The binder covers a patch of helix and loop on its target, where two arginines and a pair of histidines lie among small polar side chains and a few hydrophobic ones. That target is a LexA repressor DNA-binding domain-containing protein from an unclassified Streptomyces, and the sequence used here may be just one domain of it.

Target sequence: MSADGPRYLTDRQEQIAKVIVEWTDLYGYPPTVREIGAAVGLRSPATVAHHLQIMESKGVLSRVPGRHRSYQVHRL

The starting design is a 75-residue minibinder: MPELSLAEKERIFEENLPLIEELVSRLPEEGRRFVREHAEFFKKIFLDFARDYAEAGPAEQEELILEAIDVILGN

A model of the two together, with the target as the first chain:
Amino acid sequence: MSADGPRYLTDRQEQIAKVIVEWTDLYGYPPTVREIGAAVGLRSPATVAHHLQIMESKGVLSRVPGRHRSYQVHRL
Amino acid sequence: MPELSLAEKERIFEENLPLIEELVSRLPEEGRRFVREHAEFFKKIFLDFARDYAEAGPAEQEELILEAIDVILGN
């Protein structure tokens, strides 16, 4: 599977994936970058966004460009 | 909507290179080399939070730099 292939998620990135899945299950929509940062203890939305870009390149999640609440995790 | 220009963000980055270098120096040799090899990506990350950095106190500034290093090392 692509998430298990040439790389796996770091501990931080696993936390981010878990937050996205749990938030979406609870509220019915995904969290924003700022909400993700608050949940995992990262100060800067910029560093959260960079983690998300890396996770996207690994195939673990996708997004709709220009939408704040569009991150979707594709891996268990 | 107070935004910083690119030139202002670059000035903040350059003014804080000594702190950045100090924090990078705490890494083992391999980590220091890896961050240097990805210096343009590090700078991009820093510029993305430069306004927050400029408004932050010293402890938060250190944490922001460490977060950027962590992104690089986990890439």

The binder's second helix lies against target Ser44, Thr47 and His50, while its third runs from target Leu42 and Arg43 across to His51. Every structure and every effect on binding described here comes from computation, not experiment. Each candidate edits the working design, meaning the best binder so far, and its edits are kept only if it ranks higher.

## Positions 49 and 63

What happens with threonine in place of Phe49 and glutamine in place of Glu63? The candidate ranks about level with the working design, which stays. Phe49 rests on target Ser44 and Thr47, and Glu63 forms a salt bridge with target Arg43. Their replacements only graze those residues, so neither original contact appears indispensable.

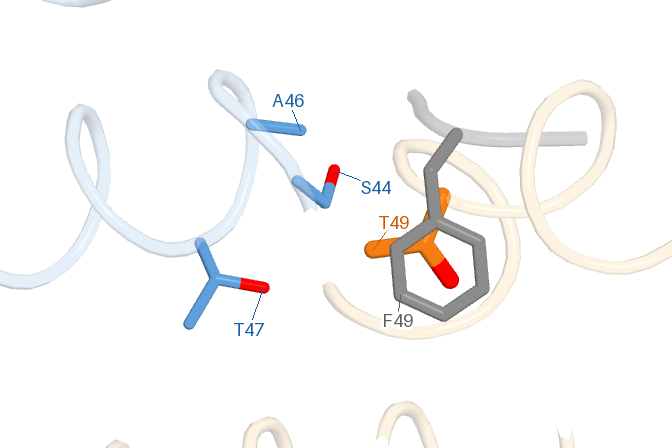
Threonine in place of Phe49, with the old side chain gray, the new one orange, and target Ser44, Ala46 and Thr47 blue. Only one of the repeated predictions is pictured each time, with dashes for its possible hydrogen bonds; the text counts only contacts that most of the models share.

## Positions 20 and 49

How about tyrosine in place of Ile20, with asparagine in place of Phe49? This pair comes out far behind in the prediction. The binder has no reliable placement on the target. Ile20, in the first helix, makes no lasting target contact, so tyrosine might disturb the fold, while asparagine removes an interface ring. Either edit could be responsible.

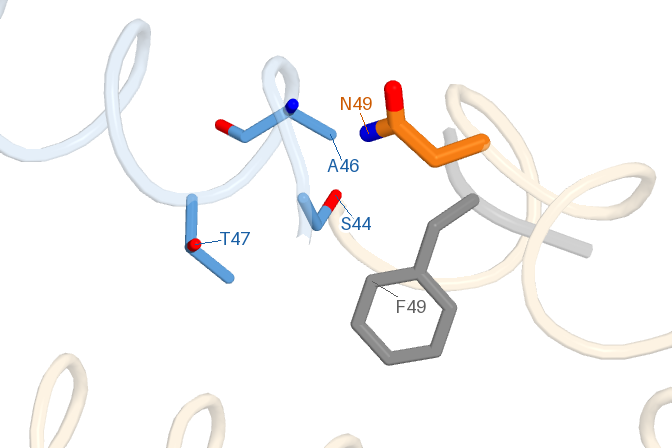
Asparagine in place of Phe49, laid onto the earlier pose beside target Ser44, Ala46 and Thr47.

## Position 45

Does valine in place of Ile45 make a difference? It ranks higher and enters the working design. Both side chains sit against target His50 from the second helix, but valine is one carbon smaller. Binder Asp70 also gains packing against target Arg12, suggesting that the trim lets the binder settle a little differently.

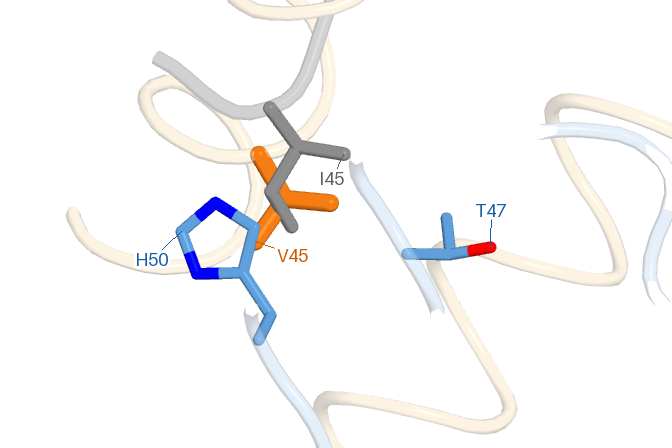
Valine in place of Ile45, near target Thr47 and His50.

## Position 71

What does threonine in place of Val71 do? It underperforms badly in silico. On the third helix, valine nestles against target Thr47, His50 and His51, whereas threonine leaves the binder's position uncertain. The two are similar in shape, so the likely cost is burying a hydroxyl where a methyl group sat.

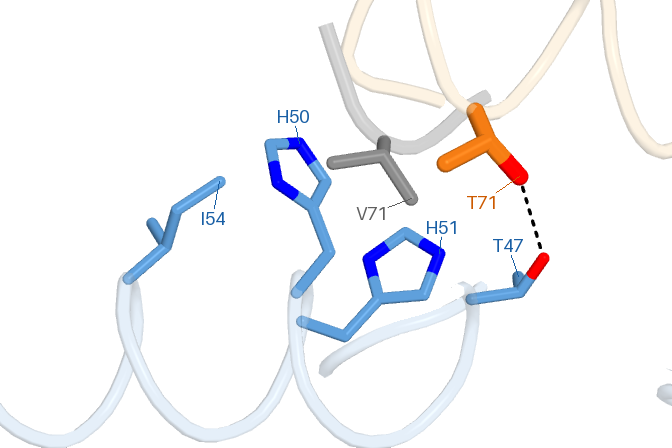
Threonine in place of Val71, with target Thr47, His50, His51 and Ile54.

## Position 74

How does leucine in place of Gly74 fare? It ranks far lower. At the end of the third helix, the glycine backbone hydrogen-bonds to target Gln13 and Lys58. No dependable complex emerges with leucine, which may crowd this close approach or resist a backbone shape that glycine adopts easily.

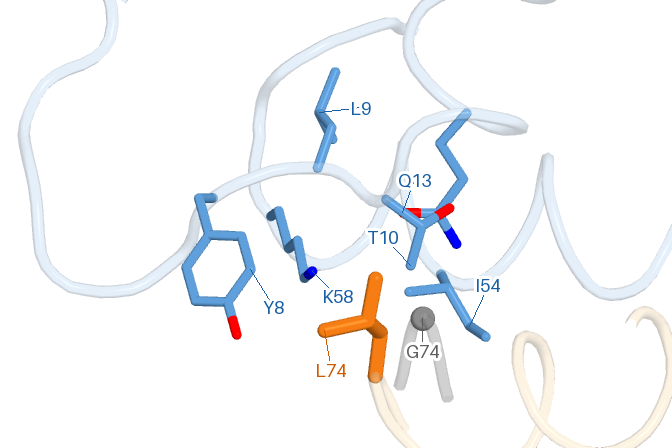
Leucine in place of Gly74, among target residues including Gln13, Ile54 and Lys58.

## Position 68

And threonine in place of Ala68? The prediction puts it far behind. This third-helix alanine only brushes target Thr47, yet the edited binder cannot be placed with confidence. There may be too little room for a branched side chain, and threonine also favors helices less than alanine does.

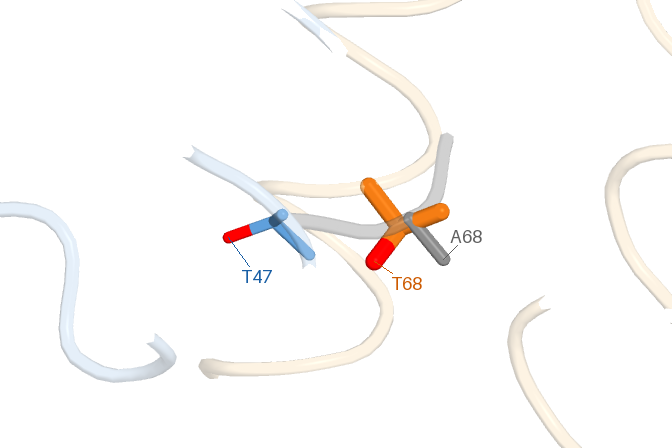
Threonine in place of Ala68, overlaid on the earlier pose next to target Thr47.

## Position 63

What comes of tryptophan in place of Glu63? The candidate ranks lower. Tryptophan cannot reproduce the salt bridge to target Arg43, and the docking becomes uncertain. Since the earlier candidate with glutamine here gave up that bridge and held level, bulk is a likelier cause than lost charge alone.

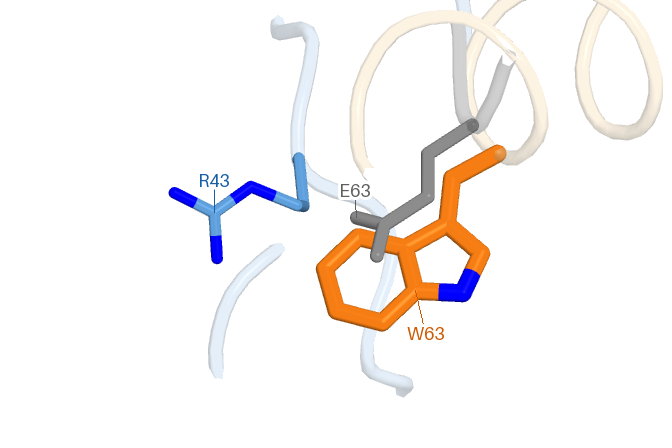
Tryptophan in place of Glu63, beside target Arg43.

## Positions 30 and 70

Where does isoleucine in place of Glu30, plus proline in place of Asp70, leave the binder? It comes out far behind in the prediction, with no trustworthy bound arrangement. Glu30 has no regular target partner, but Asp70 makes a salt bridge to target Arg12 and a hydrogen bond to target His51. Proline offers neither and tends to break helices, making it the likelier culprit, though the edits are not separated.

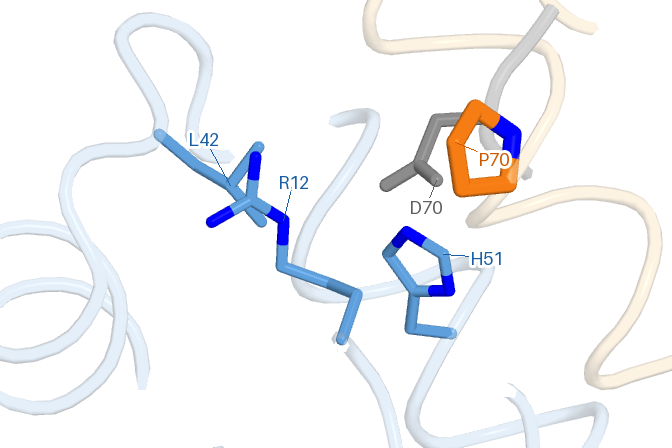
Proline in place of Asp70, laid onto the earlier pose with target Arg12, Leu42 and His51.

## Position 49

What about glutamine in place of Phe49? It underperforms in silico. The ring's packing against target Ser44 and Thr47 gives way to a hydrogen bond with that serine. Threonine was tolerated in a paired edit, so a ring may not be required, but a long, flexible polar chain seems a poor substitute.

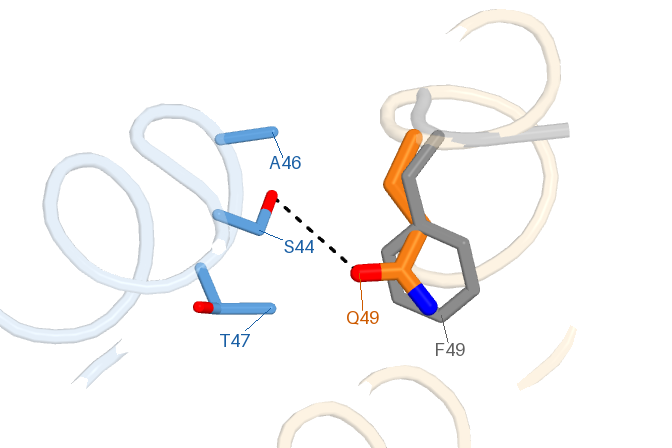
Glutamine in place of Phe49, near target Ser44, Ala46 and Thr47.

## Position 45 again

How does leucine in place of Val45 compare? It ranks much lower. Valine leans on target His50, while leucine yields no convincing fit. Valine and isoleucine both branch next to the backbone and leucine branches farther out, so shape probably matters here along with size.

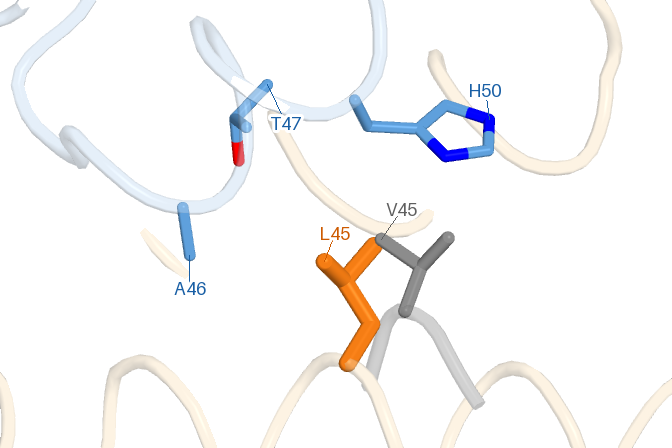
Leucine in place of Val45, with target Ala46, Thr47 and His50.

## Position 71 again

What is the effect of leucine in place of Val71? This candidate comes out behind in the prediction. Leucine still meets target Thr47, His50 and His51. However, binder Phe41 loses its packing against target Ile54, and target Thr47 loses both the packing of binder Phe49 and the hydrogen bond from binder Glu67. The larger side chain may prop the surfaces apart.

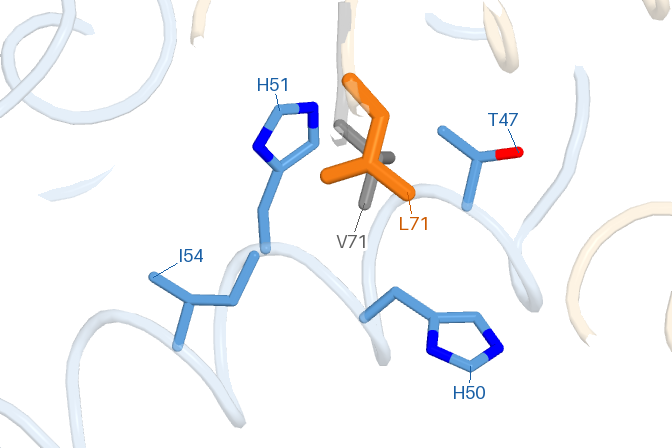
Leucine in place of Val71, beside target Thr47, His50, His51 and Ile54.

## Positions 48 and 67

What follows from threonine in place of Asp48 and glutamine in place of Glu67? The pair ranks lower. In the working design, Asp48 hydrogen-bonds to target His50, and Glu67 to target Thr47 and the backbone of target Arg43 and Ser44. The edited binder sits differently, with Thr48 against target Val19, Glu22, Trp23 and Ala39, and Gln67 skimming target Val40 and Gly41. One or both acids probably help set the binder's position.

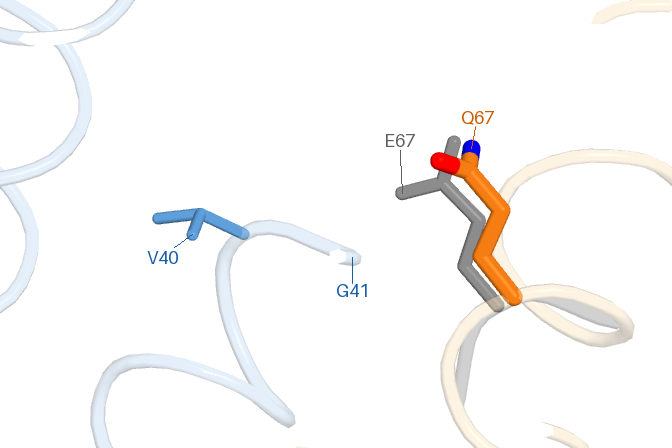
Glutamine in place of Glu67, with the old binder laid onto the new pose near target Val40 and Gly41.

## Positions 1 and 72

Does anything change with serine in place of Met1 and valine in place of Ile72? The candidate outperforms the working design in silico, and both edits carry forward. Neither position, one at the chain's start and one in the third helix, holds a steady target contact before or after. The contacts do not explain the gain, and neither edit can be credited alone.

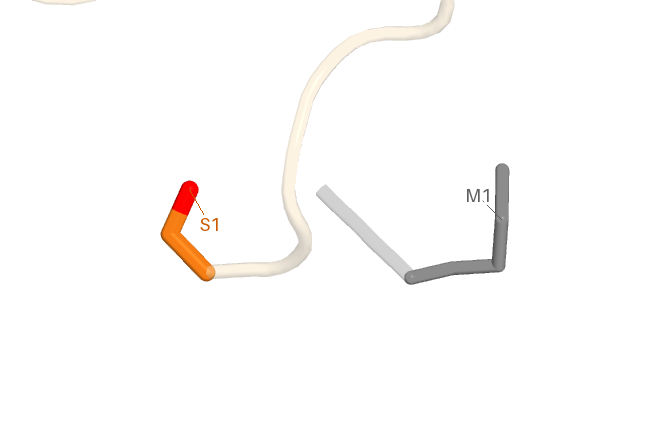
Serine in place of Met1, with the old binder laid onto the new pose and no target residue near enough to draw.

## Position 70

How does asparagine in place of Asp70 do? It ranks far lower. The neutral amide keeps neither the salt bridge to target Arg12 nor the hydrogen bond to target His51. Binder Glu63 gains packing against target Arg43, but binder Phe49, Leu64 and Val71 each lose some of theirs. With size nearly unchanged, the missing negative charge is the probable cause.

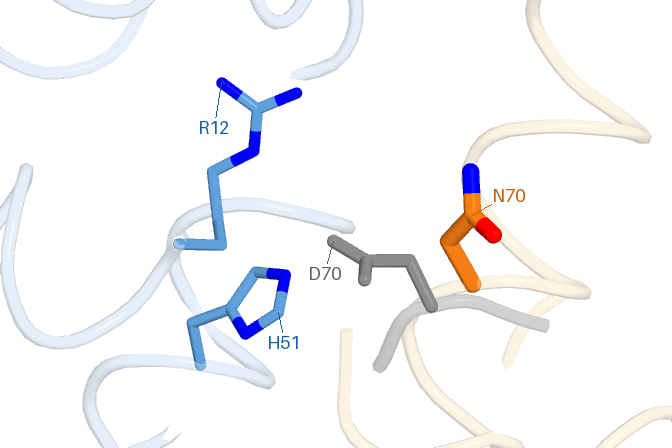
Asparagine in place of Asp70, with target Arg12 and His51.

## Positions 44 and 70

What of glutamate in place of Lys44, together with glutamine in place of Asp70? The combination underperforms by a wide margin in silico, and its binding mode is unresolved. One edit reverses a charge in light contact with target His50, and the other neutralizes the partner of target Arg12. The latter echoes the asparagine result, though both may contribute.

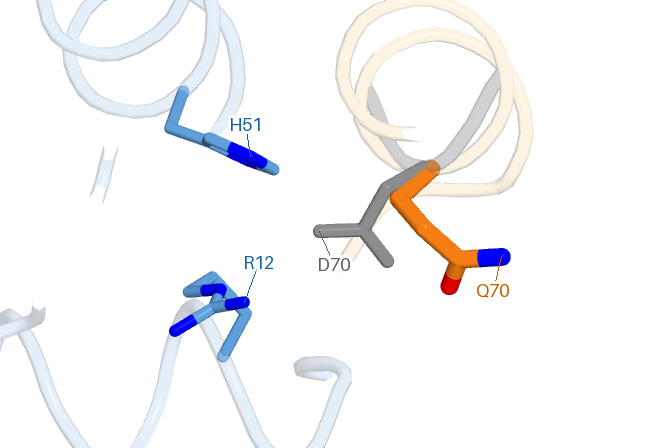
Glutamine in place of Asp70, overlaid on the earlier pose by target Arg12 and His51.

## Position 64

Where does tryptophan in place of Leu64 land? It falls far behind in the prediction. From the third helix, leucine lies against the target loop at Arg43 and Ser44. Tryptophan gives no well-defined complex, perhaps because its double ring holds that loop too far away.

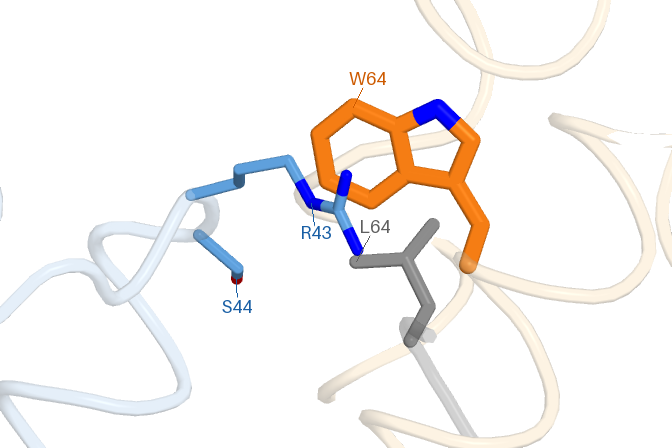
Tryptophan in place of Leu64, next to target Arg43 and Ser44.

## Position 70 again

What happens with glutamate in place of Asp70? It ranks far higher and joins the working design. Glutamate keeps the salt bridge to target Arg12 and also packs against that arginine, while the hydrogen bond to target His51 disappears. The extra methylene plausibly lets the same charge reach its partner more comfortably.

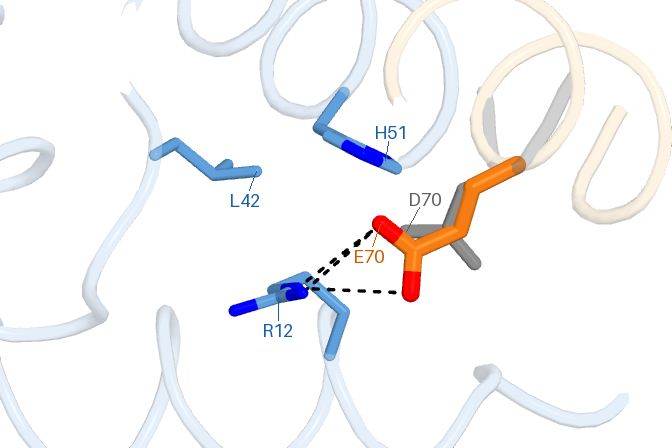
Glutamate in place of Asp70, with target Arg12, Leu42 and His51.

## Position 48

How does tyrosine in place of Asp48 turn out? It underperforms heavily in silico. Aspartate hydrogen-bonds to target His50 from the second helix, and with tyrosine the binder finds no reliable seat. Losing that bond, adding a large ring, or both could account for it.

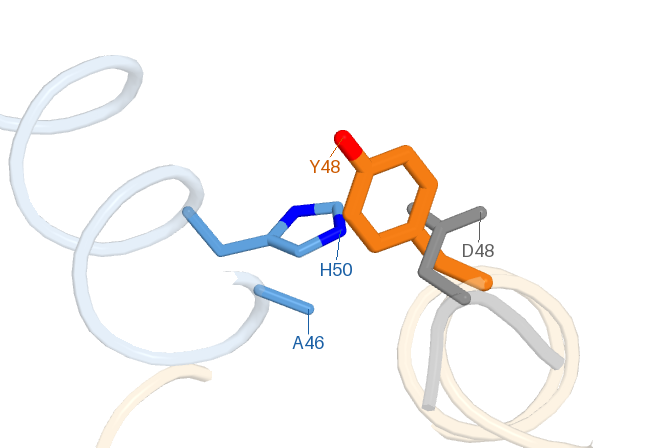
Tyrosine in place of Asp48, near target Ala46 and His50.

## What the predictions favor

The best design overall has serine in place of Met1, valine in place of Ile45, glutamate in place of Asp70 and valine in place of Ile72. It ranks far higher than the start, and its interface is predicted with confidence.

Its sequence: SPELSLAEKERIFEENLPLIEELVSRLPEEGRRFVREHAEFFKKVFLDFARDYAEAGPAEQEELILEAIEVVLGN

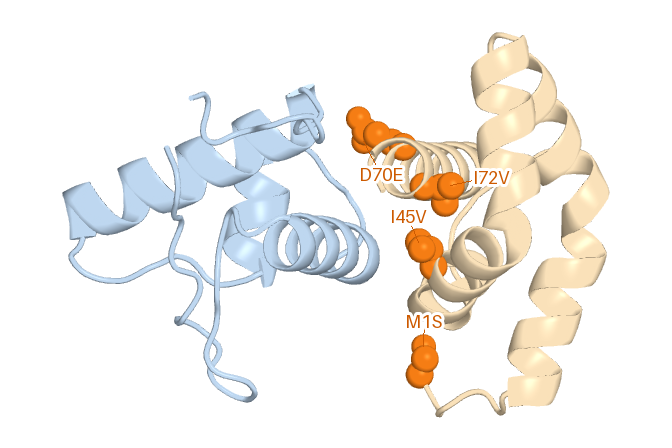
The final complex, with the target pale blue, the binder pale orange and side chains that differ from the start as orange spheres.

The predictions favor a binder that brings well-placed acids to this surface. The clearest case is binder position 70, facing target Arg12, where glutamate ranks above aspartate and neutral asparagine far below. Binder Asp48, at target His50, and binder Glu67, at the target's Arg43 and Ser44 backbone and Thr47, also look worth keeping, although Glu67 is only changed in a pair. The salt bridge from binder Glu63 seems more negotiable.

Among those acids, the binder does best with compact hydrophobic side chains: valine at 45 and 71 against target His50, and leucine at 64 against the target loop. Phenylalanine suits binder position 49, with some apparent latitude, while Ala68 and Gly74 are best left small. The predictions argue against leucine at 45, 71 or 74, threonine at 68 or 71, and large aromatic rings at 48, 63 or 64.